User: The target is acylphosphatase from Teredinibacter turnerae: MIRHYRVRGKVQGVSFRANTRRRARALQLRGWVQNCEDGSVEACASGDESALEEFEQWLGRGPVWARVDSVQAKTLPETLIENEQAQYLLTEFRNLLST

The starting binder is this nanobody: QVQLQESGGGLVQAGGSLRLSCTTSGFTDDNYYISWFRQAPGEEREFVGEISWTFGSTRYADSVKGRFTISRDNAKNTFYLQMNSLKTEDTAVYYCARRLVLYGDRRDERFFDPWGQGTQVTVSS

A model of the two together, with the target as the first chain:
């Protein structure tokens, strides 16, 4: 299963991305997390449905200093991972550098 | 079948504003970013910014932060690049292009399909 997320609240400058990456790797999820210009955090995760449910519960809480106001989620088509470039991107969970 | 078309380019004085449009057609889903690039004569294409179709989240290149804003029309398949406080350095052909959100921050040209044909923006001093 592949899901795309947007997390709103006080979620930047509070180690949200680093803790998201750590939690995702502990759940054996693949994907990425990055900051957005409007102060939200965006993520994409692929793995077992039960692992994604745990991950989403964690996204709703966040690390100690964060305040999560909402989590939007959308399931992506499984066929997207059949693309060779997508397979490379999903080899591990990554913290993307925003500029 | 899937097509993007830019419009709204032109000549504008430094300090002025201009709004570009990217009209989309033939899309069957919304699992994409719409990204803006620009290319000045003799230069490589430069990322300007992007918006996620579903969530409306945005990101911008440092060179345009605070001056440019990307938005989406709620009722139309059109995306806008609002350019304020224009500088002569912003003179370029501006392109919009589509990229799967799954690719994250991967912005090599090969991750985009399709590209628009571009619209010229000229900022005079």
């Amino acid at each position: 299963m592949i899901r795309h997320y947007r997390v709103r609240g006080k979620v930047q400058g509070v180690s949200f991305r680093a803790n998201t990456r750590r939690r995702a790797r502990a759940l054996q999820l693949r994907g990425w997390v990055q900051n957005c210009e409007d102060g939200s955090v965006e993520a994409c995760a692929s793995g077992d449905e039960s692992a994604l449910e745990e991950f989403e519960q964690w996204l709703g809480r966040g690390p100690v200093w964060a305040r999560v106001d909402s989590v939007q989620a959308k399931t992506l088509p499984e066929t997207l991972i059949e693309n060779e470039q997508a397979q490379y991107l999903l080899t591990e969970f990554r913290n993307l550098l925003s500029t | 079948q899937v097509q993007l078309q830019e419009s709204g380019g032109g000549l504008v004085q430094a300090g002025g504003s201009l709004r570009l449009s990217c009209t989309t057609s033939g899309f069957t889903d919304d699992n994409y970013y719409i990204s803006w690039f620009r290319q000045a004569p003799g230069e490589e294409r430069e990322f300007v910014g992007e918006i996620s179709w579903t969530f409306g989240s945005t990101r911008y290149a440092d060179s345009v932060k605070g001056r440019f804003t990307i938005s989406r029309d709620n009722a139309k398949n059109t995306f806008y690049l609002q350019m304020n406080s224009l500088k002569t350095e912003d003179t370029a052909v501006y392109y919009c292009a589509r990229r799967l959100v799954l690719y994250g921050d991967r912005r090599d040209e090969r991750f985009f399909d399709p590209w628009g044909q571009g619209t010229q923006v000229t900022v005079s001093s």

Where do they meet?

Reply: No experimental measurements are involved, so every structure and outcome here is a computational prediction. Numbering is sequential along each chain, with no antibody scheme.

The nanobody's CDR1 and CDR2 lie against target strands carrying His4, Arg6, Glu42 and Lys74, and also reach the target's loop residues Glu37 and Leu76. CDR3 extends from target His4 and Trp32 to a largely nonpolar helical surface that includes Leu80, Ala86 and Leu89. This starting design is the first baseline.

User: What does the substitution D105Y in CDR3 do?

Reply: It comes out behind in the prediction. Binder Asp105 rests against target Leu96, whereas the tyrosine lies against target Thr99, hydrogen bonds to that residue's backbone, and uses its own backbone to bond with target Gln34. Elsewhere, binder Tyr33 and Phe55 each lose a hydrogen bond, which may outweigh the gains. Asp105 stays.

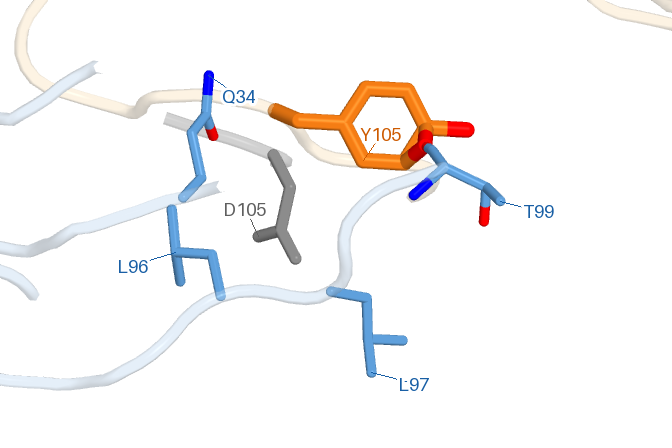
D105Y is shown with the old side chain in gray, the new one in orange, and target Gln34, Leu96 and Thr99 in blue. The close-ups each come from a single predicted structure, whose polar contacts are dashed; some don't hold up in repeat predictions, and the text doesn't count them.

User: What about N31L, F55Y and V101L together, one in each CDR?

Reply: This variant comes out ahead in the prediction and becomes the baseline. Binder Leu31 gives up asparagine's hydrogen bond to target Lys74 and lies along Lys74, Leu76 and Pro77. Binder Tyr55 gains a hydrogen bond to target His4, while shedding contacts with Tyr5 and Ala73 and a backbone bond to Arg6. Binder Leu101 keeps valine's contact with target His4, adds a backbone bond to it and reaches Leu76. This comparison alone cannot divide the credit.

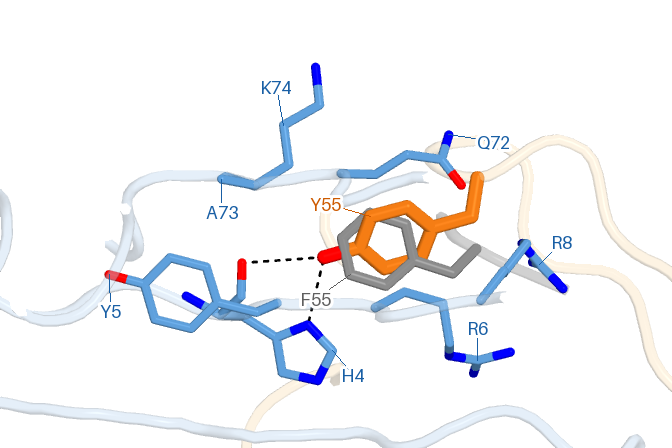
F55Y is shown with target His4, Arg6, Gln72 and their neighbors.

User: How does Y33E in CDR1 fare?

Reply: In the prediction it comes out behind. Binder Tyr33 hydrogen bonds to both Arg6 and Glu42 of the target, while glutamate makes only a salt bridge to Arg6. A hydroxyl can both donate and accept hydrogen bonds, so it probably suits this oppositely charged pair better than an acid does. Tyr33 is kept.

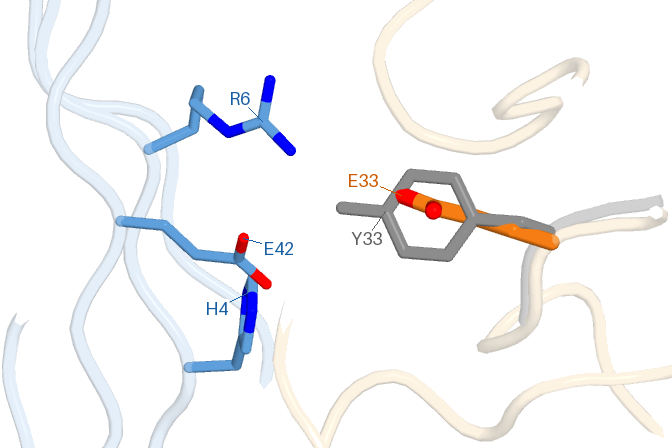
Y33E is shown with target His4, Arg6 and Glu42.

User: And G104E in CDR3?

Reply: That also comes out behind, and is dropped. Binder Gly104 only grazes target Trp32, Gln34 and Glu42. Glutamate forms a salt bridge with target Arg94 and touches Leu96, but binder Arg106 loses its own contact with that leucine. Placing a charge beside nonpolar surface may cost more than the salt bridge returns.

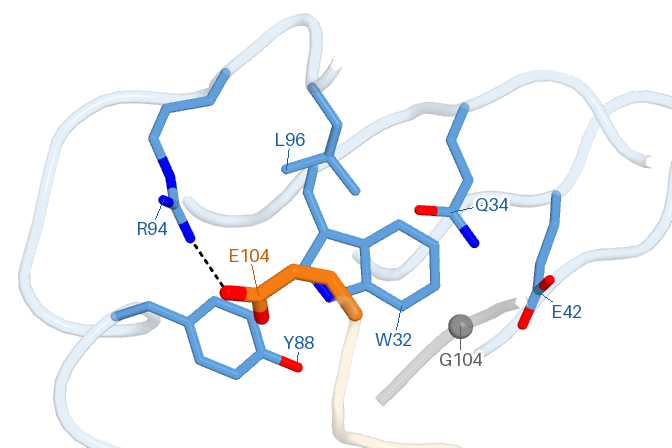
G104E is shown with target Trp32, Gln34, Arg94 and Leu96.

User: What happens with G104Y at the same position?

Reply: Tyrosine comes out ahead in the prediction. Where glycine offers no side chain, the ring settles against target Trp32, Leu89 and Leu96, and the residue hydrogen bonds to target Arg94 and, through its backbone, Gln34. Binder Leu101 and Asp105 lose backbone bonds, but filling this space with a neutral aromatic group appears to be worth it. Tyr104 joins the baseline.

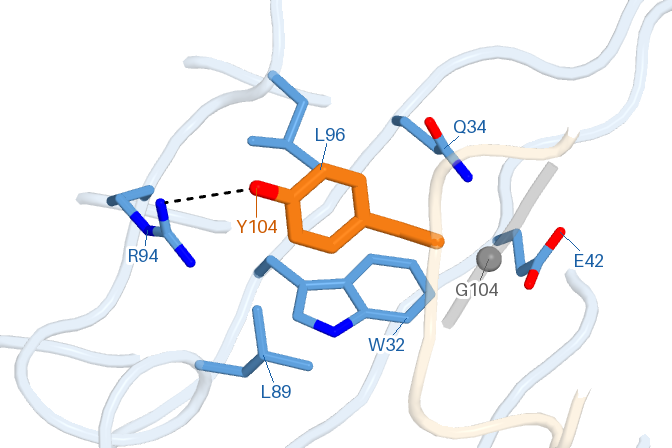
G104Y is shown with target Trp32, Gln34, Leu89, Arg94 and Leu96.

User: How about L102Y, nearby in CDR3?

Reply: The variant comes out far behind. Binder Leu102 sits among target Leu80, Ala86, Leu89 and Leu90. Tyrosine keeps the backbone bond to target Trp32 but leaves Ala86 and Leu90 for Ile2, Leu76 and Pro77. Binder Tyr103 and Tyr104 both lose contact with target Leu89, suggesting that the larger ring fits poorly and disturbs the loop. Leu102 remains.

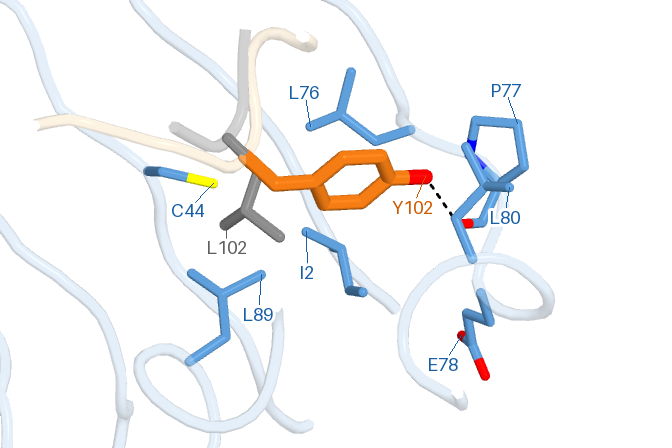
L102Y is shown with target Ile2, Leu76, Pro77, Leu80 and Leu89.

User: What does L31Y do in CDR1?

Reply: It comes out behind the baseline, so Leu31 stays. That leucine now contacts target Lys74 and Leu76, and tyrosine adds Pro77. Binder Asp30 gains a salt bridge to target Lys74, but binder Leu102 loses contact with target Leu80. Extra bulk here may shift how the nanobody sits.

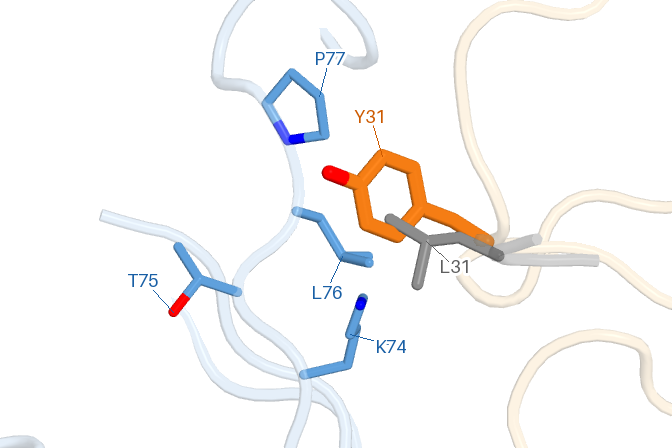
L31Y is shown with target Lys74, Leu76 and Pro77.

User: And L101T in CDR3?

Reply: Threonine comes out far behind in the prediction and is not kept. Binder Leu101 lies against target His4 and Leu76, which a shorter, more polar side chain would plausibly cover less well. The variant cannot be placed reliably on the target, so its contacts are unknown.

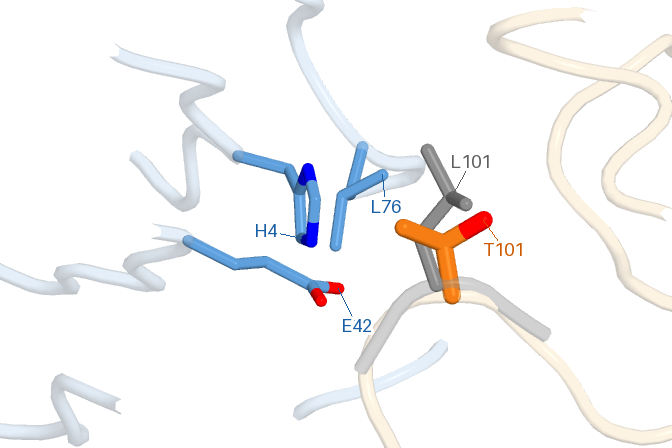
L101T is shown with target His4, Glu42 and Leu76.

User: What if Y55F restores the original CDR2 residue?

Reply: The reversal comes out behind. Phenylalanine still touches target His4, Arg6 and Gln72, but lacks tyrosine's hydrogen bonds to the side chain and backbone of His4. Since the two residues differ only by a hydroxyl, those bonds probably contribute to predicted binding. The binder keeps Tyr55.

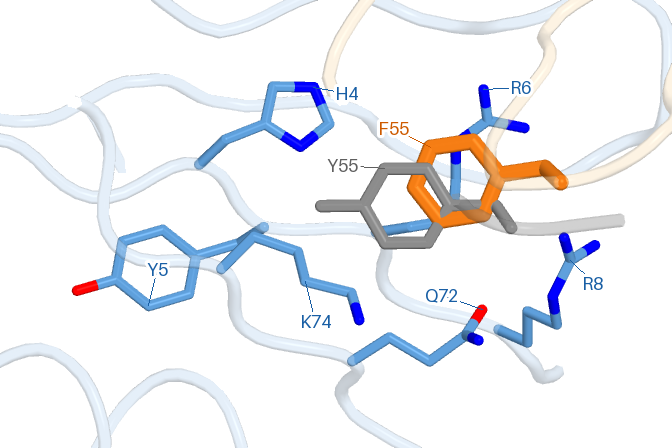
Y55F is shown with target His4, Arg6 and Gln72.

User: How does L31Y fare when combined with Y103S and F111Q in CDR3?

Reply: Together they come out far behind, and none is carried forward. Binder Tyr31 again adds target Pro77. Binder Tyr103 rests on target Gln85 and Leu89, whereas serine only brushes Trp32 and Leu89. At binder position 111, contact moves from target Gln85 to Leu89. Losing aromatic cover over the helical surface may matter, but neither CDR3 substitution is tested alone.

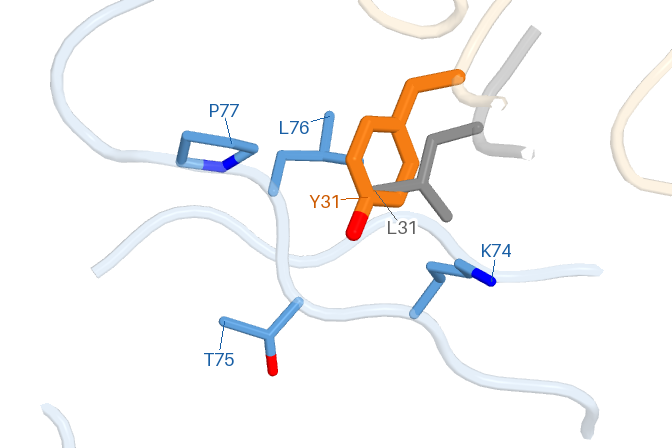
L31Y, one of the combined substitutions, is shown with target Lys74, Leu76 and Pro77.

User: What about L31F by itself?

Reply: In the prediction, phenylalanine comes out far behind leucine, which stays. Like tyrosine, it adds target Pro77 to Lys74 and Leu76, and binder Asp30 gains its salt bridge. Both rings do worse than leucine, suggesting that an aliphatic shape fits better, though the contacts do not explain the size of this loss.

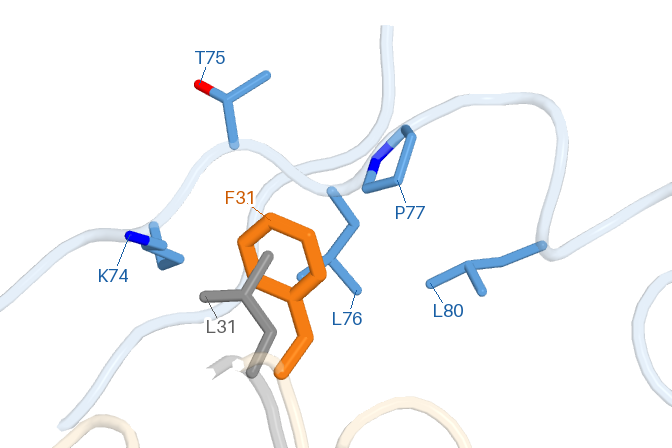
L31F is shown with target Lys74, Leu76, Pro77 and Leu80.

User: What does Y33G do?

Reply: It comes out far behind. Glycine makes no lasting contact, so the hydrogen bonds to target Arg6 and Glu42 disappear, and binder Asp62 ends up near the similarly charged target Glu37. Glycine may also loosen CDR1. The baseline retains Tyr33.

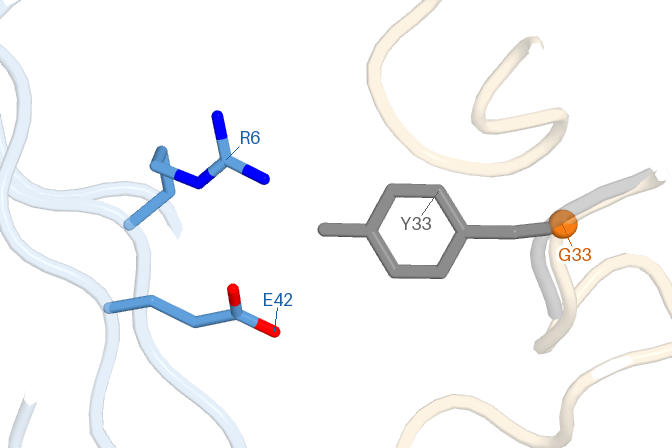
Y33G is shown with target Arg6 and Glu42.

User: How does L101Q compare?

Reply: This variant comes out far behind in the prediction and is set aside. Its modelled placement is too uncertain to say what replaces leucine's contacts with target His4 and Leu76. Glutamine has enough length, so its polar end may be what suits this spot poorly.

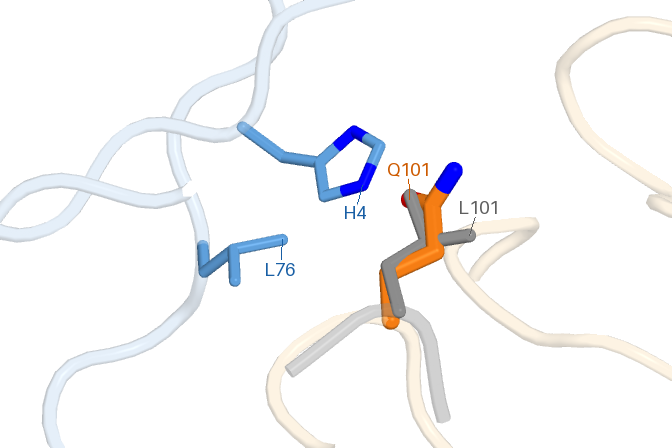
L101Q is shown with target His4 and Leu76.

User: And Y103W in CDR3?

Reply: Tryptophan comes out far behind. It keeps tyrosine's contacts with target Gln85 and Leu89 and adds Ala86, while binder Leu102 loses touch with target Leu89. The larger ring may crowd its neighbor, but the contacts alone hardly account for so large a setback. Binder Tyr103 stays.

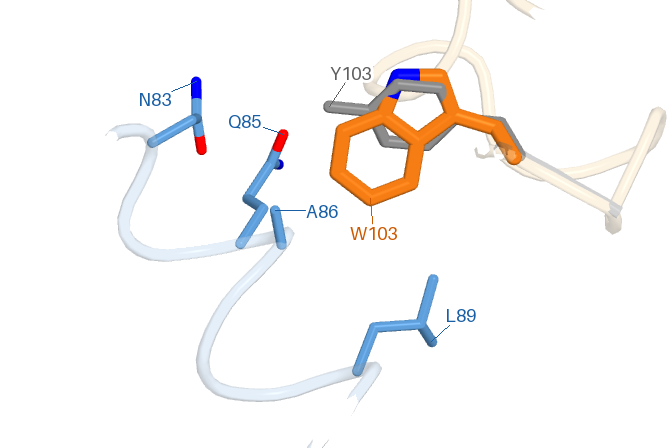
Y103W is shown with target Asn83, Gln85, Ala86 and Leu89.

User: What if L101V brings back the starting valine?

Reply: Going back comes out far behind in the prediction. Valine touches target His4 but no longer reaches Leu76. Binder Thr54 also loses contact with target Lys74, and binder Tyr55 loses its bond to the target's His4 backbone. Taken with threonine and glutamine, this suggests that the position needs both reach and nonpolar character. Leu101 is retained.

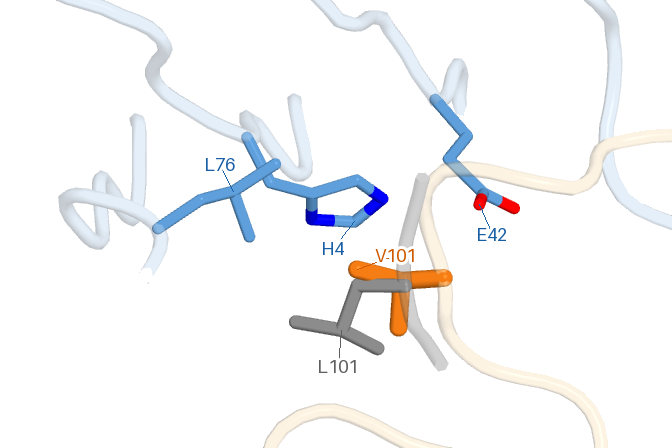
L101V is shown with target His4, Glu42 and Leu76.

User: What about R59W in CDR2 with Y103L and R107Q in CDR3?

Reply: The combination comes out far behind, leaving the baseline unchanged. Binder Trp59 still touches target Glu37 but cannot form arginine's salt bridge. Binder Leu103 keeps target Gln85 and loses Leu89. Binder position 107 has no stable contact before or after. Either lost interaction could matter, and their effects cannot be separated.

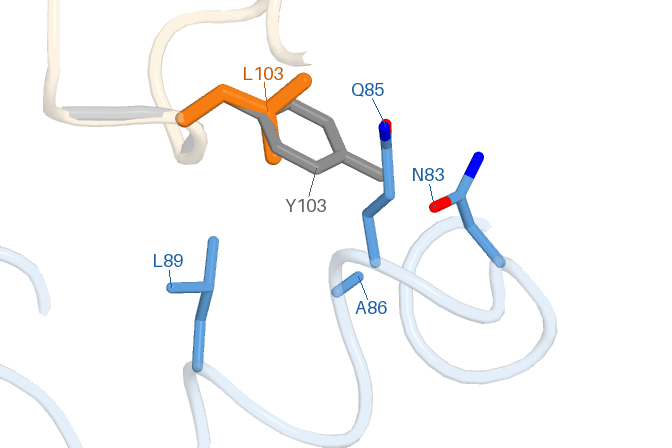
Y103L is shown with target Asn83, Gln85, Ala86 and Leu89.

User: How does Y55Q fare?

Reply: Glutamine comes out behind in the prediction and is not adopted. It hydrogen bonds to target Arg8 and Gln72, but gives up the bonds to His4 and the ring's fit against His4, Arg6 and Gln72. The new polar contacts apparently do not compensate.

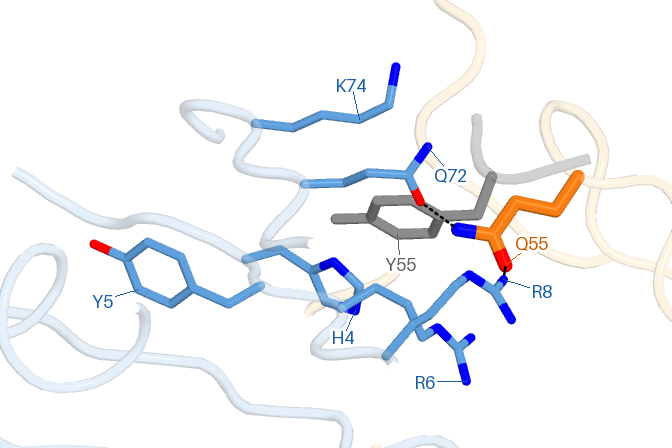
Y55Q is shown with target His4, Arg6, Arg8 and Gln72.

User: And Y55S?

Reply: It too comes out behind. Serine only skims target Arg6 and Arg8, leaving His4 without tyrosine's bonds. As with glutamine, binder Leu102 trades target Leu89 and Leu90 for Cys44, hinting that a ring in CDR2 helps position CDR3. The binder keeps Tyr55.

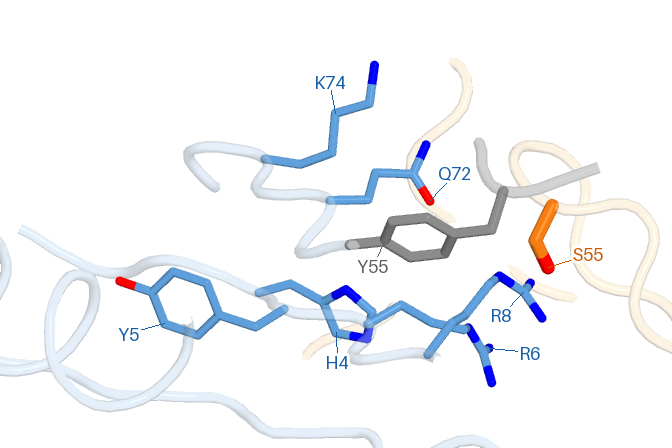
Y55S is shown with target His4, Arg6, Arg8 and Gln72.

User: What does S52V in CDR2 do?

Reply: Valine comes out ahead in the prediction and enters the baseline. Binder Ser52 has no consistent target contact, and valine only just reaches target Arg6. Nearby, however, binder Thr54 gains a hydrogen bond to target Lys74, and binder Tyr55 comes to rest against the same lysine. The benefit may be indirect, with the branched side chain steadying the loop.

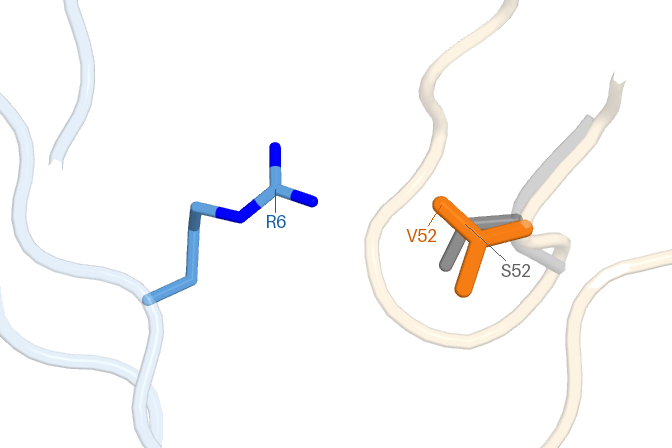
S52V is shown with target Arg6.

User: Which design is best overall?

Reply: The one carrying N31L, S52V, F55Y, V101L and G104Y. It comes out far ahead of the start in the prediction, and its interface is modelled with confidence.

Its sequence is: QVQLQESGGGLVQAGGSLRLSCTTSGFTDDLYYISWFRQAPGEEREFVGEIVWTYGSTRYADSVKGRFTISRDNAKNTFYLQMNSLKTEDTAVYYCARRLLLYYDRRDERFFDPWGQGTQVTVSS

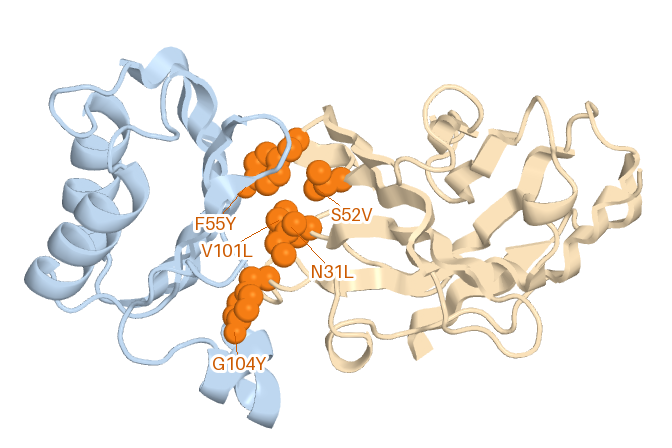
The final complex is shown with the target in pale blue, the binder in pale orange, and side chains that differ from the start as orange spheres.

User: What does this target want from a binder?

Reply: The predictions favor a CDR3 with closely fitted nonpolar and aromatic side chains. Binder Leu101 spans target His4 and Leu76, while binder Leu102 sits among target Leu80, Ala86, Leu89 and Leu90. Binder Tyr103 covers the target helix around Gln85, and binder Tyr104 fills the space by target Trp32 while bonding to Arg94.

On the strands, they favor tyrosines that can hydrogen bond: binder Tyr33 to target Arg6 and Glu42, and binder Tyr55 to target His4. In the binder's supporting positions, valine is preferred to serine at 52 and leucine to either ring tried at 31, although N31L is never tested alone. Binder Arg59 supplies a salt bridge to target Glu37, whose separate value is unknown.

The predictions disfavor shorter or polar residues at binder position 101, tyrosine at 102, tryptophan at 103, tyrosine at 105, glutamate at 33 or 104, and removing the side chain at 33 or the hydroxyl at 55. Several of these add contacts or a salt bridge and still come out behind, so a substitution is best judged by both its own fit and what happens to its neighbors.